# Substitutions in a minibinder against a Sarcina DUF4176 protein

The target is a DUF4176 domain-containing protein from an unclassified Sarcina, possibly one domain of it: MGNRMRFHGLLPIGSVVRIGDVKKRLLIIGRVQRKAGEEDLHDYCSVPFPEGYLDGDHLIFHDHSDITYICRVGYINDAEMDLQRRLEAFLQEKKG

The starting design is an 87-residue minibinder: MKATRIRLKATDLSSGDWAVTSDLAYDDGGRRRQRSFAIIVTAEERAALGLTKREFLEEYAEMLGEMDVEEIFENSGELPPRLRARR

Backbone model:
């Protein structure tokens, strides 16, 4: 019996995904991010793949539920797992 | 369809867990596709399996290679049919 990445384990930065029915691939560069001028937090901030960061107008904010295809999972080590735990704790506080 | 290429990496975590990433390549209607997922194999599961990291990766790759790719990804992040723990 094995385990899987849990729903509270967001994809690592460096993951490449697609969202919705859009074919363009996105590179995840941030987690738990707020778009400027908005109150709501998003699970992810991404840039176009393979172009990368272009400028602030090309940042894509999206949620885990928007992801429809995972092309590549980013690097996972102790530092990533520690950040996952901290992000989860932060998100739990928002419920208050 | 079945994966025609499977690459696995396992990273040791200080907890005693393994973080295992899987990259699969397969042909889908004449198009070459590549998809990925990751799992955590806990220290408890490692102990129950009684396998070295190398043995686990070999067995897991073999199991994935026998599965239909759609079944592997049916529940995003779900492990394919579980490896049997010896009890």
């Amino acid at each position: 019996m094995g385990n899987r990445m849990r729903f509270h384990g967001l994809l690592p930065i460096g993951s490449v995904v697609r969202i919705g029915d859009v074919k363009k691939r996105l590179l995840i560069i941030g987690r738990v991010q707020r778009k400027a001028g908005e109150e709501d937090l998003h699970d992810y901030c991404s840039v176009p793949f393979p172009e990368g960061y272009l400028d602030g107008d090309h940042l894509i904010f999206h949620d885990h539920s928007d992801i429809t295809y995972i092309c590549r999972v980013g690097y996972i080590n102790d530092a990533e797992m520690d950040l996952q735990r901290r992000l989860e704790a932060f998100l739990q506080e928002k419920k208050g | 369809m079945k994966a025609t290429r499977i690459r696995l990496k396992a990273t040791d975590l200080s907890s005693g867990d393994w973080a295992v990433t899987s990259d699969l390549a397969y042909d889908d209607g004449g198009r070459r596709r590549q998809r990925s997922f990751a799992i955590i194999v806990t220290a408890e599961e490692r102990a129950a399996l009684g396998l070295t990291k190398r043995e686990f990766l070999e067995e897991y790759a073999e199991m994935l290679g026998e599965m239909d790719v759609e079944e592997i990804f049916e529940n995003s992040g779900e492990l394919p049919p579980r490896l049997r723990a010896r009890r």

The target site comprises a strand from Thr68 to Arg72, the following loop through Asn77, helical Asp78 and Met81, and an N-terminal loop from Arg4 to Phe7. The binder initially pairs its third strand with the target strand. All structures and outcomes here come from computation, not measurement.

## 1. Position 35

Changing arginine 35 to leucine is expected to reduce affinity. In the binder's third strand, Arg35 packs against target Tyr69, as its long, flat-tipped side chain is suited to do. The variant has no reliable pose, so leucine's contacts are unknown.

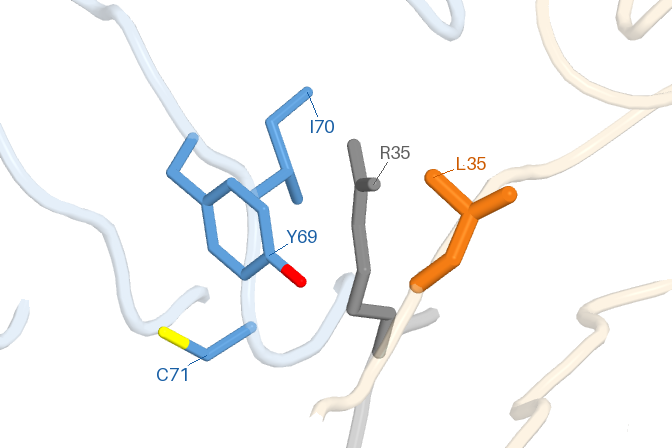
Arginine 35 to leucine near target Tyr69, Ile70 and Cys71, with the old side chain gray, the new one orange and target residues blue. These views use one predicted model apiece and draw its polar contacts as dashes; the text counts only contacts that most of the models share.

## 2. Position 33

Arginine 33 to proline is predicted to be neutral. The substitution removes a positive loop charge near target Arg18, and proline only grazes target Tyr69. The binder shifts, however, bringing its Arg7 near target Arg72, so one repulsion may replace another.

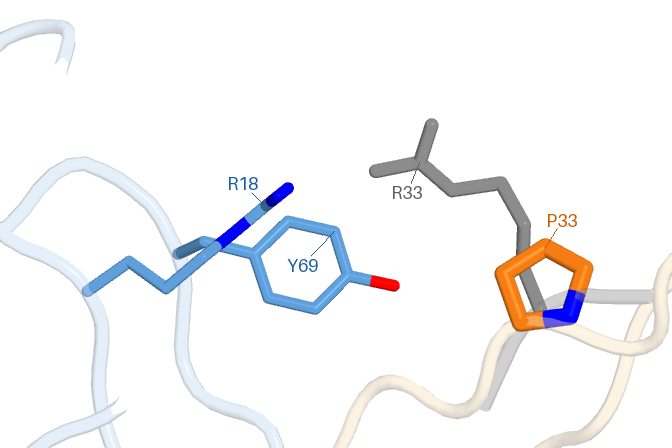
Arginine 33 to proline, with target Arg18 and Tyr69.

## 3. Position 35

With arginine 35 to isoleucine, predicted affinity decreases. Isoleucine still packs against target Tyr69, but the binder moves. Together with trial 1, this suggests that a shorter hydrophobic side chain cannot reproduce arginine's fit.

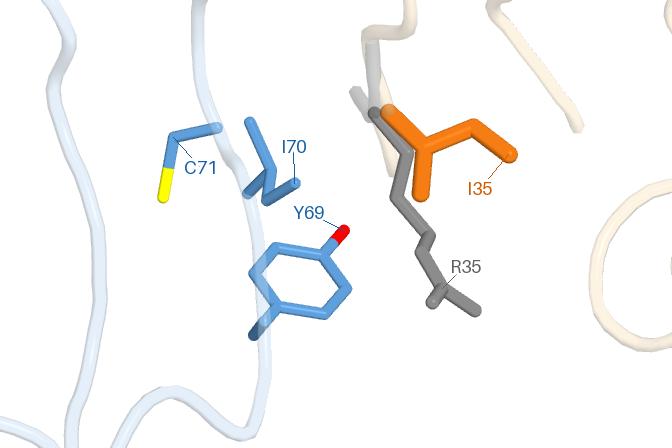
Arginine 35 to isoleucine beside target Tyr69, Ile70 and Cys71.

## 4. Positions 7 and 34

Arginine 7 to aspartate and glutamine 34 to glutamate are together expected to enhance affinity. Position 7, in the first strand, has no consistent target contact before or after, and position 34, in the third, retains its backbone hydrogen bond to target Tyr69. The binder repositions, and its Asp23 now packs against target Arg72. Added negative charge may suit this arginine-bearing site, although neither substitution can be credited separately. Both enter the working design.

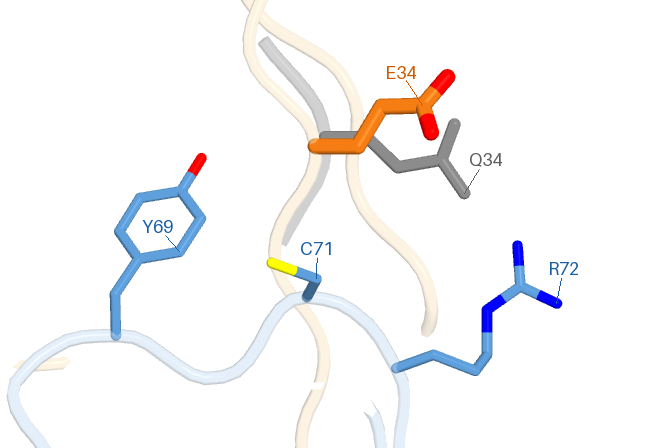
Glutamine 34 to glutamate, with target Tyr69, Cys71 and Arg72.

## 5. Position 45

Glutamate 45 to aspartate is predicted to stabilize the complex. In the binder's first helix, Glu45 only brushes target Met5, whereas Asp45 forms a salt bridge with target Arg4. The shorter side chain apparently places its charge better, even though binder Arg87 also comes near Arg4. Asp45 is carried forward.

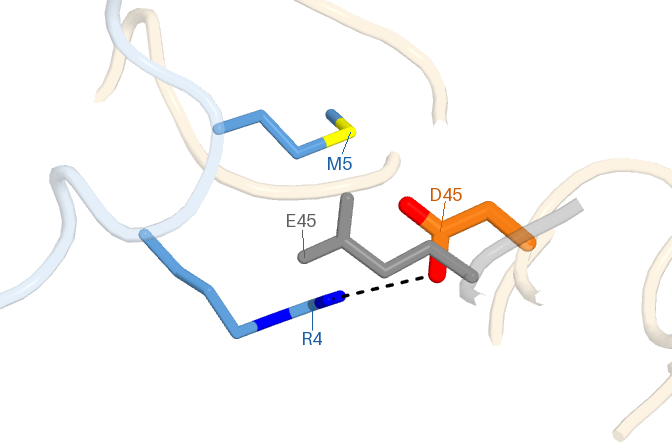
Glutamate 45 to aspartate near target Arg4 and Met5.

## 6. Position 76

Serine 76 to glutamate leaves predicted affinity essentially unchanged. The loop serine hydrogen-bonds to target Arg6. Glutamate packs against that arginine, forms a salt bridge with it and adds a backbone hydrogen bond to target Asn3. These contacts may merely repay the cost of desolvating a charge, and the working design keeps serine.

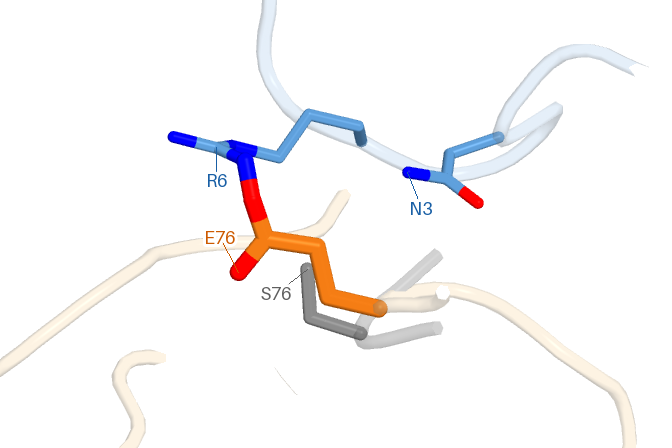
Serine 76 to glutamate, with target Asn3 and Arg6.

## 7. Positions 9, 33 and 65

The combination of lysine 9 to glutamine, arginine 33 to proline and glycine 65 to alanine is predicted to be neutral. Positions 9 and 65, in the first strand and second helix, make no lasting target contact in either form. Proline again exchanges proximity to target Arg18 for a light touch on Tyr69. None is retained.

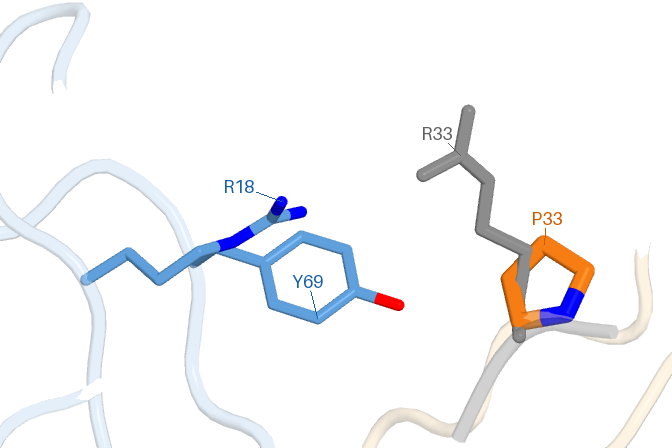
Arginine 33 to proline near target Arg18 and Tyr69.

## 8. Positions 36 and 79

Serine 36 to valine with leucine 79 to phenylalanine is expected to reduce affinity sharply. Binder Ser36 pairs backbone to backbone with target Ile70, packs against Arg72 and hydrogen-bonds to the Val73 backbone, while Leu79, in a binder loop, rests on target Met5. The variant cannot be placed with confidence. Losing the serine hydroxyl or crowding Met5 could each be responsible.

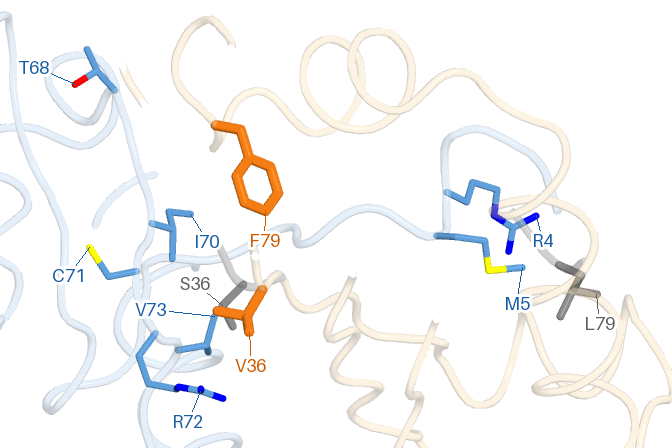
Serine 36 to valine and leucine 79 to phenylalanine, with target Arg4, Met5 and strand residues including Ile70 and Arg72.

## 9. Position 40

Isoleucine 40 to tyrosine is predicted to destabilize the complex severely. Ile40, in the third strand, packs against target Phe7 and makes a backbone hydrogen bond with target Met5. Tyrosine reaches target Phe7, Ile76 and Met81, but the binder shifts, losing that bond and the one between its Ala38 and Phe7. The larger ring probably pries the paired backbones apart.

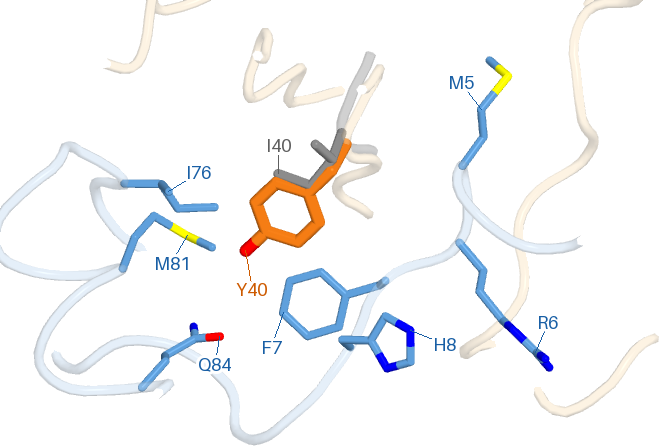
Isoleucine 40 to tyrosine among target residues including Met5, Phe7, Ile76 and Met81.

## 10. Positions 14, 37 and 87

For serine 14 to lysine, phenylalanine 37 to aspartate and arginine 87 to lysine, predicted affinity decreases greatly. At loop position 14, lysine keeps the backbone hydrogen bond to target Asp78 and gains a salt bridge with target Asp82, but lacks serine's second bond to Asp78. Position 37 loses its slight contact with target Arg6, and position 87 no longer sits near Arg4.

The shifted binder also loses packing from Thr21 to target Val73 and from Ile39 to target Met5, along with Ala38's backbone bond. Aspartate, a poor strand former, may disturb the third strand, though its effect is not isolated.

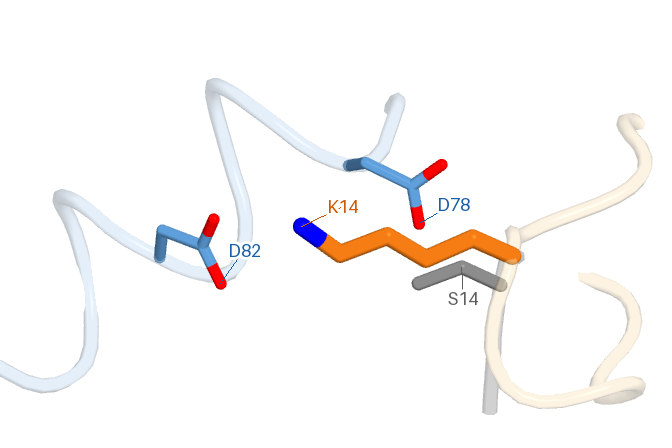
Serine 14 to lysine, with target Asp78 and Asp82.

## 11. Position 53

Lysine 53 to leucine is predicted to be neutral. Neither side chain consistently reaches the target from this position in the second helix, and the working design is unchanged.

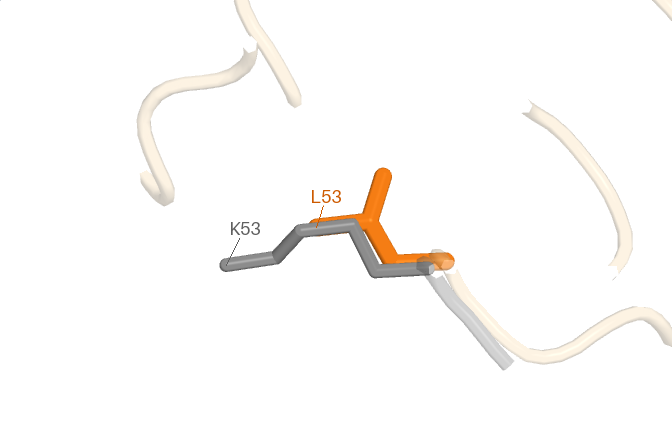
Lysine 53 to leucine, with no target residue close enough to draw.

## 12. Position 37

Phenylalanine 37 to proline is predicted to be strongly deleterious. Phe37 only skims target Arg6 and Val73, yet the variant has no dependable pose. Proline lacks an amide hydrogen and restricts the backbone, so it probably distorts the strand between binder Ser36 and Ala38, both of which bond to the target.

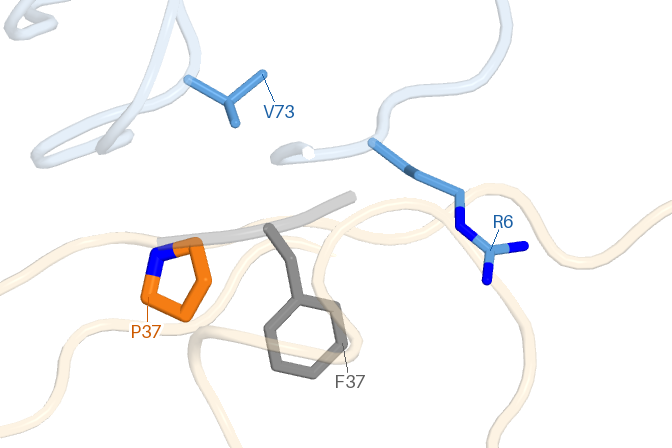
Phenylalanine 37 to proline near target Arg6 and Val73.

## 13. Positions 23 and 73

Aspartate 23 to valine plus phenylalanine 73 to aspartate is expected to reduce affinity substantially. In the second strand, valine preserves packing against target Arg72 but cannot form aspartate's salt bridge. Position 73, in the third helix, loses a faint contact with target Arg6, and binder Thr21 leaves target Val73. The lost ion pair is a plausible cause, but replacing an aromatic residue with a charge could also unsettle the fold.

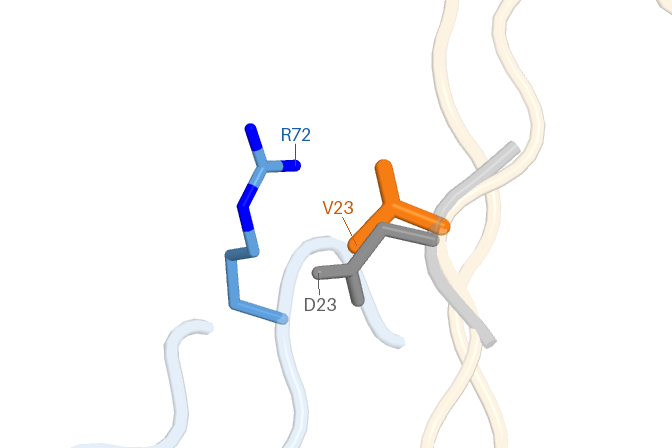
Aspartate 23 to valine beside target Arg72.

## 14. Positions 38 and 78

Alanine 38 to valine and glutamate 78 to valine are jointly predicted to be highly deleterious. Val38 retains alanine's backbone bond and packing with target Phe7 and adds target Val73 and Ile76, but the binder is displaced. Binder loop position 78 trades packing on target Gly2 for marginal contact with target Ile67. Crowding at 38 or loss of the acid at 78 may outweigh the added packing.

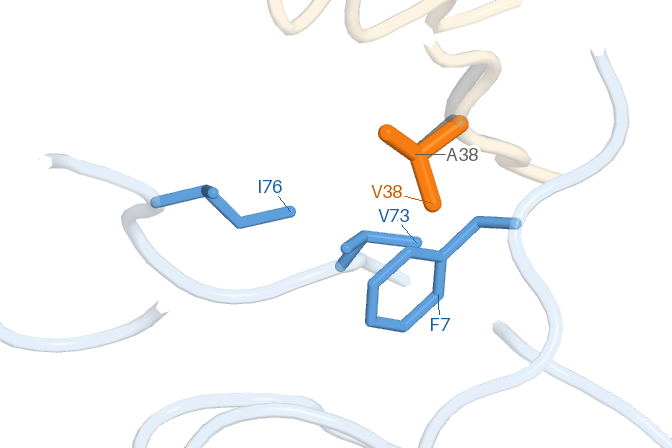
Alanine 38 to valine, with target Phe7, Val73 and Ile76.

## 15. Positions 14, 19 and 78

Serine 14 to alanine, alanine 19 to leucine and glutamate 78 to arginine are predicted to destabilize the complex greatly. No trustworthy pose results. Alanine removes the hydroxyl available to target Asp78, leucine adds bulk where the second strand meets target Ile76, and arginine reverses a charge beside the target's basic N-terminal loop. Any of these could contribute.

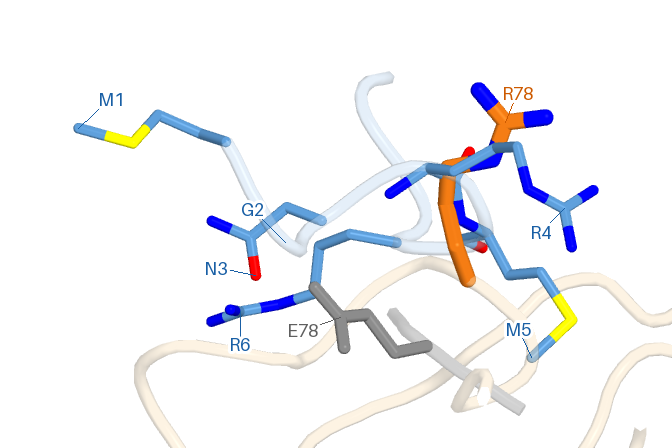
Glutamate 78 to arginine, laid onto the earlier design's pose, with target Met1 through Arg6.

## 16. Positions 14, 40 and 78

Predicted affinity decreases steeply with serine 14 to leucine, isoleucine 40 to proline and glutamate 78 to glutamine. Leu14 keeps only the backbone one of two hydrogen bonds to target Asp78, and binder Gln78 leaves target Gly2, just reaching Asn3. Pro40 packs against target Phe7 and His8 but loses the backbone bond to Met5.

As the binder moves, its Ala19 gains contact with Phe7, while its Thr21, Ala38 and Ile39 lose the same contacts as in trial 10. Disrupted backbone pairing is a likely factor, though no substitution is isolated.

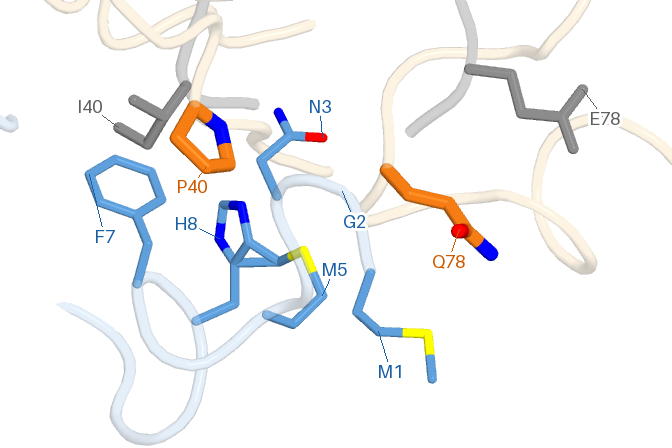
Isoleucine 40 to proline and glutamate 78 to glutamine, with target residues including Gly2, Asn3, Met5, Phe7 and His8.

## 17. Positions 22, 33 and 76

Serine 22 to alanine, arginine 33 to proline and serine 76 to glutamate are together predicted to be beneficial. Position 22, in the second strand, has no regular target contact either way. Pro33 removes the charge near target Arg18, and Glu76 gives up serine's bond to target Arg6, lightly touching Arg4 instead. Binder Ile72 gains a backbone hydrogen bond to Arg6, and binder Arg31 and Arg87 no longer lie near target Lys23 and Arg4, respectively.

Less repulsion may explain the gain. However, Pro33 and Glu76 were each predicted to be neutral alone, and Ala22 is untested alone, so the credit belongs to the combination. All three join the working design.

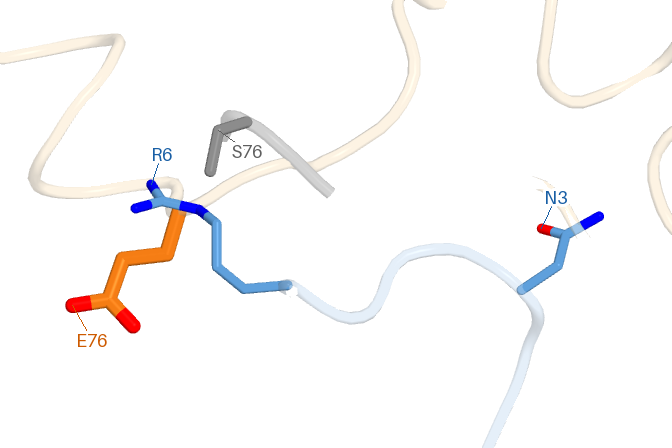
Serine 76 to glutamate near target Asn3 and Arg6.

## 18. Positions 35, 76 and 78

Arginine 35 to histidine, glutamate 76 to proline and glutamate 78 to aspartate are expected to reduce affinity. His35 still packs against target Tyr69, Pro76 loses the light contact with target Arg4, and binder position 78 has no persistent contact before or after. The pose changes: binder Asp45 meets target Met5, but binder Ile72 loses its bond to Arg6 and binder Lys9 approaches target Arg72. The result fits a preference for arginine at 35 without isolating it.

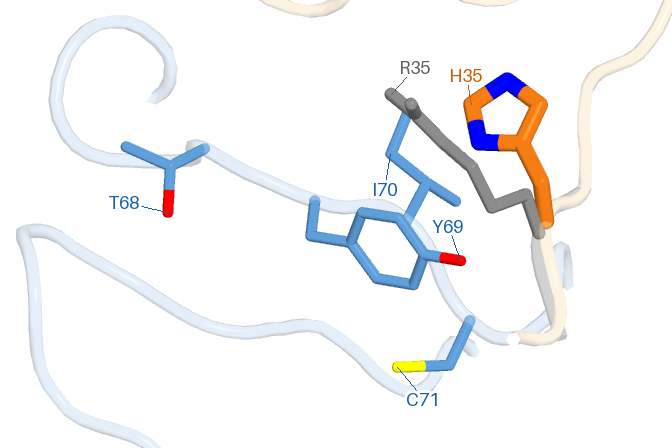
Arginine 35 to histidine beside target Thr68 through Cys71.

## Final design and target preferences

The best design is that of trial 17: MKATRIDLKATDLSSGDWAVTADLAYDDGGRRPERSFAIIVTAEDRAALGLTKREFLEEYAEMLGEMDVEEIFENEGELPPRLRARR

It carries Asp7, Ala22, Pro33, Glu34, Asp45 and Glu76. Its interface is modelled with confidence, and its predicted affinity is far higher than that of the starting design.

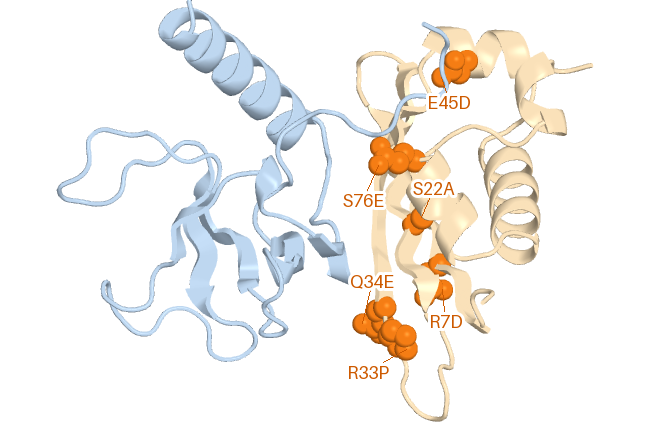
The final complex, with the target pale blue, the binder pale orange and side chains that differ from the start as orange spheres.

The predictions favor an intact third strand, with binder Glu34, Ser36 and Ala38 making backbone bonds to target Tyr69, Ile70 and Phe7. They favor arginine at 35 against Tyr69 and isoleucine at 40 against Phe7, while binder Phe37 and Ile39 pack against target Arg6. Around this strand, binder Thr11, Leu13, Ala19 and Thr21 cover the target from Val73 to Met81.

With less certainty, since they were changed only in combinations, the predictions favor small residues at binder positions 19 and 38, serine at 14 and 36 for hydrogen bonding, and aspartate at 23 opposite target Arg72. Acidic substitutions feature in every predicted gain, although the Asp45 salt bridge is not seen in the final model. The predictions disfavor proline within the third strand, a bulky ring at 40, and added packing that costs backbone pairing.